Designing a minibinder against a DUF4364 family protein

Our target is a DUF4364 family protein from a Clostridiaceae bacterium.

Target sequence: MAESDITNAKLIILYIIKAFPGIPISELTEHALSSLYMDYFSFVQALEELKRDRLVMRSVRKNEHHLDGMKKPIERCDVTPEGEAVLSFLIPKMPAGIRSYLTAATSSRRAEAKKASFVTADDSLEADGTYRVRLTLSDGIRQIAKLDLHAPDEKTANTMCQRWKTSTTDLYGNLIRSLSDLTKEDDPPEV

Starting minibinder sequence: SPYTEGLTKKQKMAIMTFLAKIMIGYGEEVLELVETGSDDLDKIRRLLSKIKRNFEDFVEVAS

A model of the two together, with the target as the first chain:
């Protein structure tokens, strides 16, 4: 794993948000951790510092909620004019490997091709009358998620597959938050 | 500098603040290593090199 550096973490986060204005926090987390330049706790620290310094702002949109039924609003991020200035000044000074990765990972053409190629959902009837549901998410670097689940009936299986294909990153982000929020003192409830 | 052309004063101050905070963080790491008696001189040199780089960037923005 590459040595963690809070400066690089902040610049990577700014880059992703600029490339995807209004990106949901769940998608931002996925992109940042997939870079392998930071772990989850470094990501949380870096994002918190960016918000505190007003380089990033967070917002929610009306009538937009997580699919997990908890009715939490989806938090989104945007870069402020100050954050854009910091990023533009420091991008040319970033290590070439990080710049090349970020350009490839955030290209709209590559992002479109990756989305079409790497989100799969499939169900099949099992001998016991239940349905096996296989859901995958990959990026151009690695497989991000592979879920092998059972559903009790065809309607449920079809719904799971359709929602995976249409809400992939939100569902993945919800899963990560659910598994990672058990230590409240270390992971603040909102950013 | 071509990297600072067209920036508002507020934007320049944001860059300078960002760089200053980074240098303070690295300085605190250097201080911790010295106070605990660390003999890892390569790590200290790498931290000082990062401070130097950020200082040069700071001067570029401030000029």

Every structure and every effect on binding that we discuss comes from computation, and none has been measured in an experiment.

We begin by changing the binder's leucine 19 to glutamine. Leu19 sits on the first helix and rests against the target's Leu90. The modelled interaction gets weaker, so the starting sequence remains our working design. Glutamine only grazes the target's Phe89 and Leu90, and its polar amide is probably a poor partner for these greasy side chains.

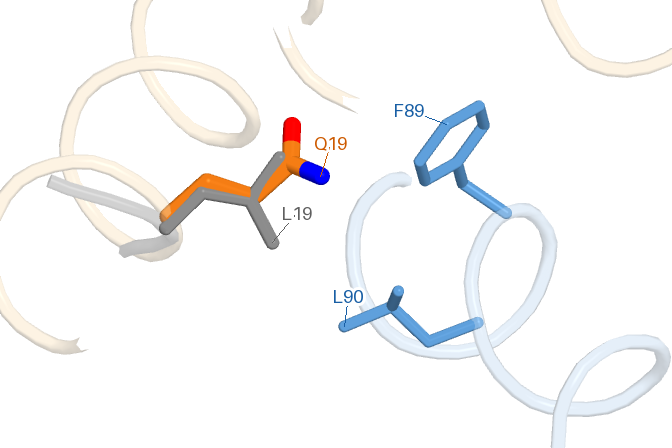
Leucine 19 to glutamine beside the target's Phe89 and Leu90, with the old side chain in gray, the new one in orange and target residues in blue. The close-ups each come from a single predicted structure, whose polar contacts are dashed; only those that persist from model to model count as bonds in the text.

On the second helix, we take aspartate 57 to glutamate. The aspartate lies against the target's Phe89 and Lys93 and forms a salt bridge with the lysine. Predicted binding is about the same, and we keep Asp57. The longer glutamate touches both residues but loses the salt bridge, which suggests that this charge pair contributes little.

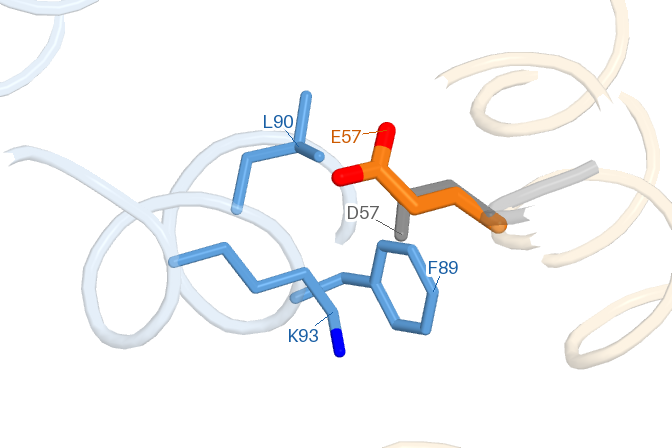
Aspartate 57 to glutamate, with the target's Phe89, Leu90 and Lys93.

The next mutant changes lysine 10 to methionine on the binder's first helix, where the lysine leans on the target's Glu82 and pairs with its charge. The modelled interface holds steady, and the substitution is set aside. Methionine hardly reaches Glu82, and the binder's Gln11 loses a hydrogen bond to the backbone of the target's Pro81. These polar contacts seem dispensable.

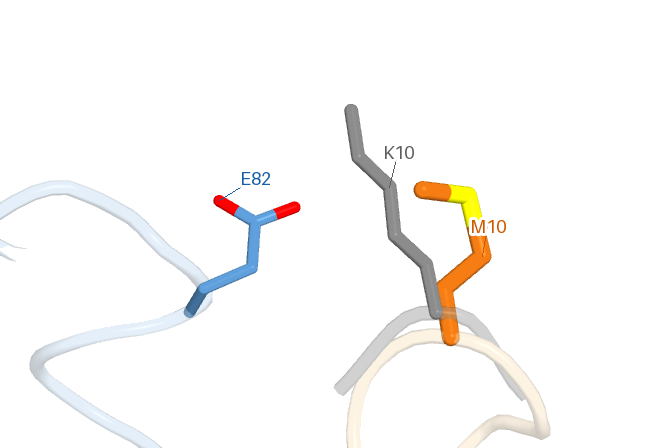
Lysine 10 to methionine, next to the target's Glu82.

Now consider lysine 50 to arginine. This second-helix lysine makes a salt bridge with Asp5, in a loop of the target. The prediction hardly moves, so lysine stays. Arginine lies against Asp5, pairs with the target's Glu3 and hydrogen-bonds to the backbone of its Ser4. Contacts elsewhere are both gained and lost, and the changes may simply cancel.

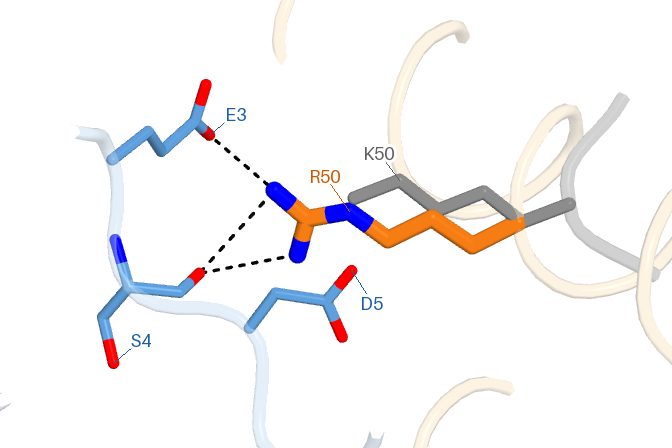
Lysine 50 to arginine, with the target's Glu3, Ser4 and Asp5.

From that same salt bridge with Asp5, we try lysine 50 to tyrosine. This substitution is predicted to boost binding, and Tyr50 enters the working design. Yet the tyrosine has no consistent contact with the target in this model, so the contacts do not explain the gain.

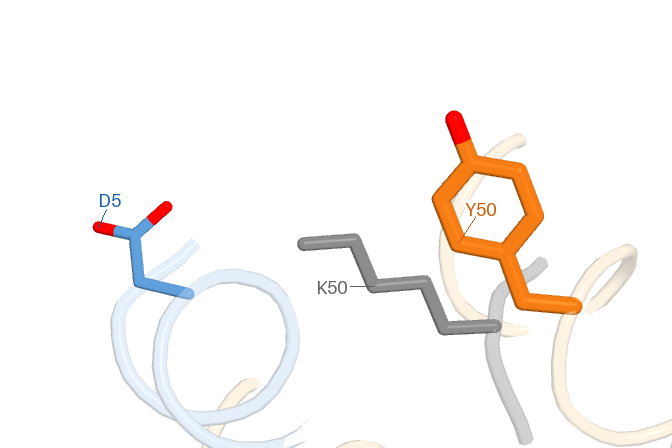
Lysine 50 to tyrosine, shown with the target's Asp5.

Back on the first helix, we change leucine 19 to phenylalanine. In the current working design, the leucine only brushes the target's Phe89 and Leu90. The modelled interaction gets stronger, and we carry Phe19 forward. The ring settles against both residues, plausibly filling space that leucine leaves open. The binder also shifts: its Tyr3, Lys21 and Ile22 gain contacts with the target's Lys93, Asp53 and Ile6, respectively, while some other contacts disappear. The benefit may therefore extend beyond the ring itself.

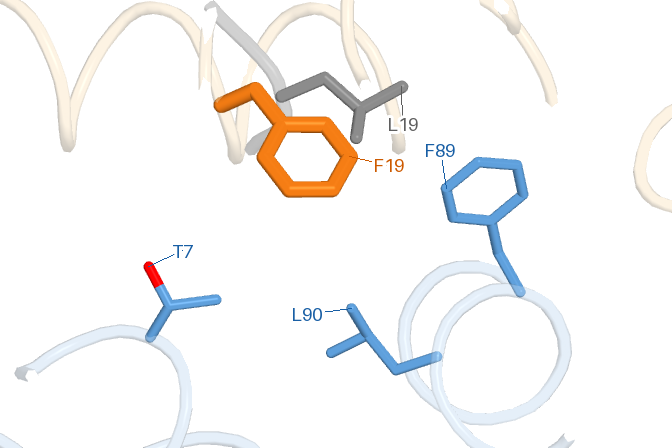
Leucine 19 to phenylalanine, with the target's Thr7, Phe89 and Leu90.

Next door, we take phenylalanine 18 to isoleucine. Phe18 nestles among the target's Thr7, Lys10, Leu55, Val86 and Leu90. The modelled interface deteriorates sharply, and we retain Phe18. The mutant cannot be placed reliably on the target. A likely reading is that a shorter, branched side chain cannot span the surface that the ring covers.

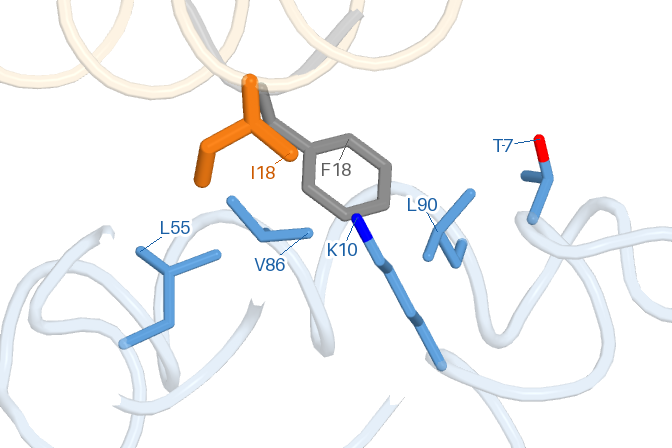
Phenylalanine 18 to isoleucine, laid onto the earlier design's pose, with the target's Thr7, Lys10, Leu55, Val86 and Leu90.

What about isoleucine 15 to tryptophan? One helical turn earlier, Ile15 fits against the target's Ala85, Val86 and Phe89. The substitution is predicted to diminish binding greatly, and we discard it. No dependable bound arrangement emerges, perhaps because the bulky indole has no room where the two helices meet.

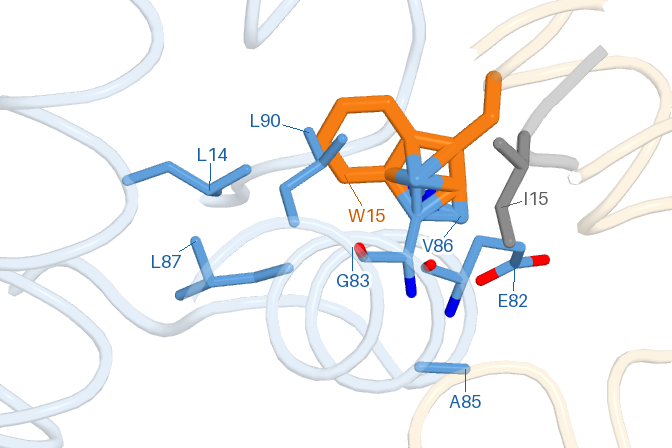
Isoleucine 15 to tryptophan, with target residues including Glu82, Ala85, Val86 and Leu90.

Further along the first helix, we change isoleucine 22 to alanine. The isoleucine contacts the target's Ile6 and Thr7. Here the modelled interaction gets much weaker, so Ile22 stays. Alanine loses Ile6 and scarcely meets Thr7, suggesting that a methyl group is too small to cover this patch.

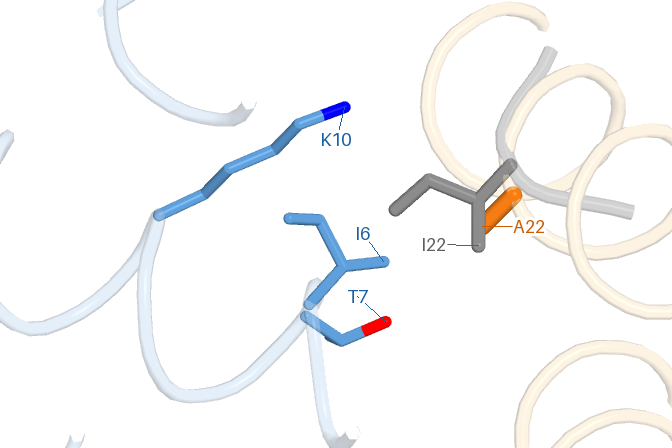
Isoleucine 22 to alanine, with the target's Ile6, Thr7 and Lys10.

We return to the side chain facing the target's Ala85, Val86 and Phe89, and take isoleucine 15 to valine. Predicted binding is essentially unchanged, and the working design keeps isoleucine. Valine preserves the same partners, so a slightly smaller branched hydrophobic residue appears sufficient.

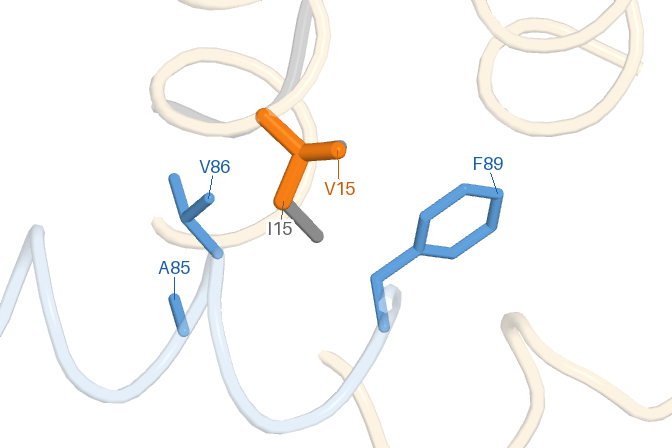
Isoleucine 15 to valine, with the target's Ala85, Val86 and Phe89.

In the binder's opening loop, we try tyrosine 3 to histidine. The tyrosine lies across the target's Phe89, Pro92 and Lys93. The modelled interaction stays about level, and we leave Tyr3 in place. Histidine touches the same residues, so either flat ring seems able to cover this surface.

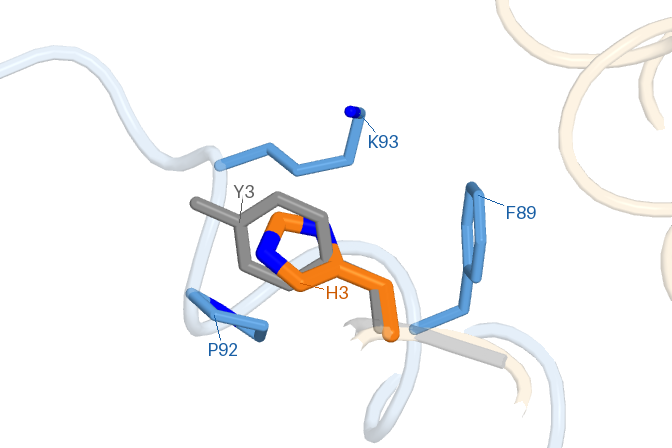
Tyrosine 3 to histidine, with the target's Phe89, Pro92 and Lys93.

Our next mutant takes phenylalanine 18 to methionine, replacing the ring that sits among the target's Thr7, Lys10, Leu55, Val86 and Leu90. This is predicted to diminish binding, and we do not adopt it. Methionine holds on to Leu55 and Val86 only, and the binder's Lys21 stops resting against the target's Asp53. A flexible hydrophobic chain apparently does just part of the job of a broad ring.

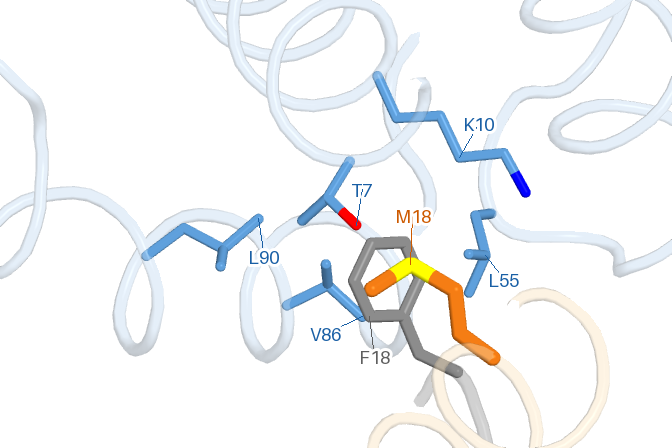
Phenylalanine 18 to methionine, with the target's Thr7, Lys10, Leu55, Val86 and Leu90.

Now we change isoleucine 22 to histidine, at the contact with the target's Ile6 and Thr7. The modelled interface deteriorates badly, and isoleucine remains. Histidine actually touches Ile6, Thr7 and Lys10 of the target and hydrogen-bonds to the latter two, so lost contacts do not explain the result. Possibly those bonds fail to repay the cost of stripping water from a polar ring.

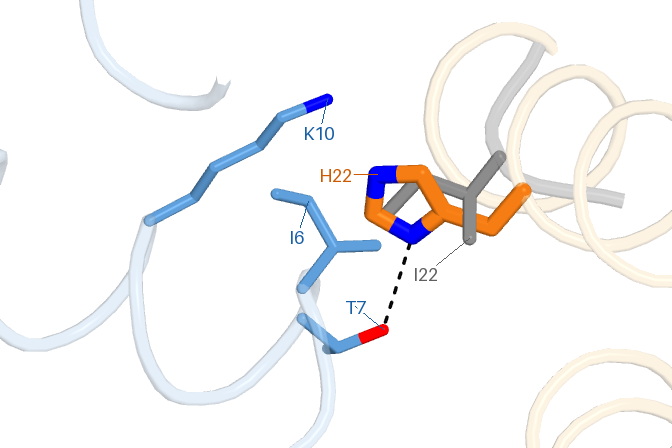
Isoleucine 22 to histidine, with the target's Ile6, Thr7 and Lys10.

Also on the first helix, we take alanine 14 to threonine. The alanine sits against the target's Glu82. The modelled interface improves, and Thr14 joins the working design. Threonine keeps the same partner. Elsewhere, the target's Asp5 gains a contact with the binder's Tyr26 and a hydrogen bond with its Asn54, while the binder's Glu60 leaves the target's Phe89. The larger side chain may seat the binder a little differently, though the local contacts offer no clear reason.

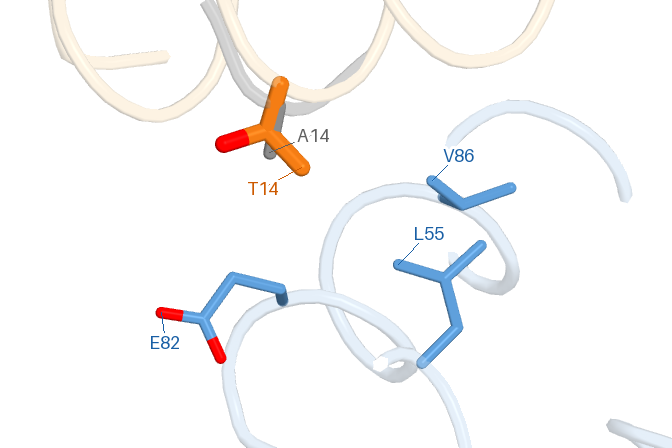
Alanine 14 to threonine, with the target's Leu55, Glu82 and Val86.

Over on the second helix, we change tyrosine 50 to threonine. In the present working design, the tyrosine rests on the target's Asp5. The modelled interaction gets weaker, so we keep Tyr50. Threonine still touches Asp5, but the binder's Phe18, Tyr26 and Arg46 lose their packing against the target's Thr7, Asp5 and Glu3, respectively. The large ring may help by supporting the surrounding interface.

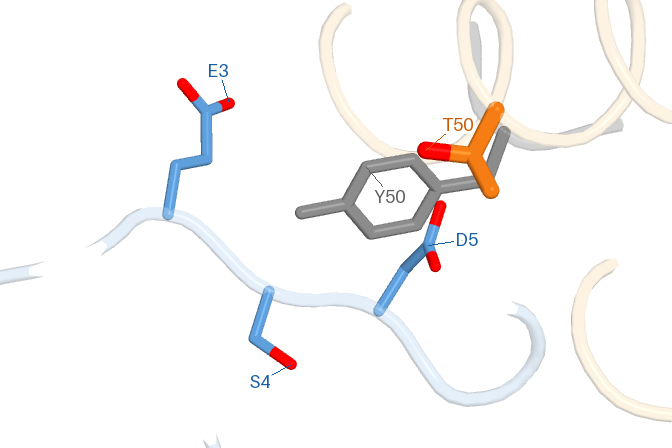
Tyrosine 50 to threonine, with the target's Glu3, Ser4 and Asp5.

Then we try phenylalanine 19 to tryptophan, where the phenyl ring lies against the target's Phe89 and Leu90. The substitution is predicted to diminish binding severely, and Phe19 stays. The model finds no convincing placement for this mutant. Tryptophan probably exceeds the space that phenylalanine fills.

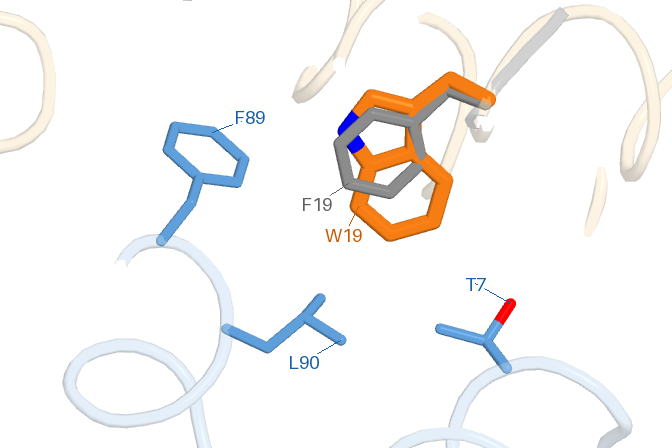
Phenylalanine 19 to tryptophan, with the target's Thr7, Phe89 and Leu90.

The best design overall thus carries three substitutions: lysine 50 to tyrosine, leucine 19 to phenylalanine and alanine 14 to threonine. Its modelled interaction is far stronger than that of the starting design, and its interface is predicted with confidence.

Final minibinder sequence: SPYTEGLTKKQKMTIMTFFAKIMIGYGEEVLELVETGSDDLDKIRRLLSYIKRNFEDFVEVAS

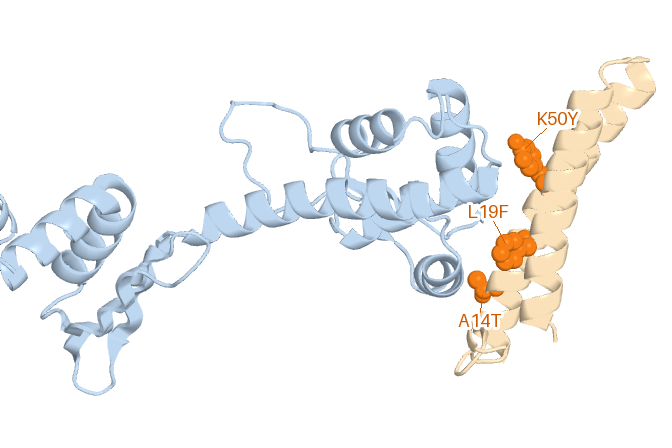
The whole final complex, with the target in pale blue, the binder in pale orange and the side chains that differ from the start as orange spheres.

So what does this target want from a binder? The predictions favor a closely fitted hydrophobic face on the first helix, carried by positions 15, 18, 19 and 22. Position 15 suits a compact branched residue, isoleucine or valine, against the target's Ala85, Val86 and Phe89. Phenylalanine does best among the residues tried at 18, where it reaches from the target's Thr7 to Leu90, and at 19, against the target's Phe89 and Leu90. Position 22 favors the nonpolar bulk of isoleucine.

Around that core, the predictions favor threonine at 14 and tyrosine at 50, for less certain reasons, and accept either tyrosine or histidine at 3. The salt bridges tested at binder positions 10, 50 and 57 can each be given up without a predicted penalty. The choices to avoid lie mostly in the core: tryptophan at 15 or 19, smaller side chains at 18 or 22, and polar ones at 19 or 22, even when they offer new hydrogen bonds.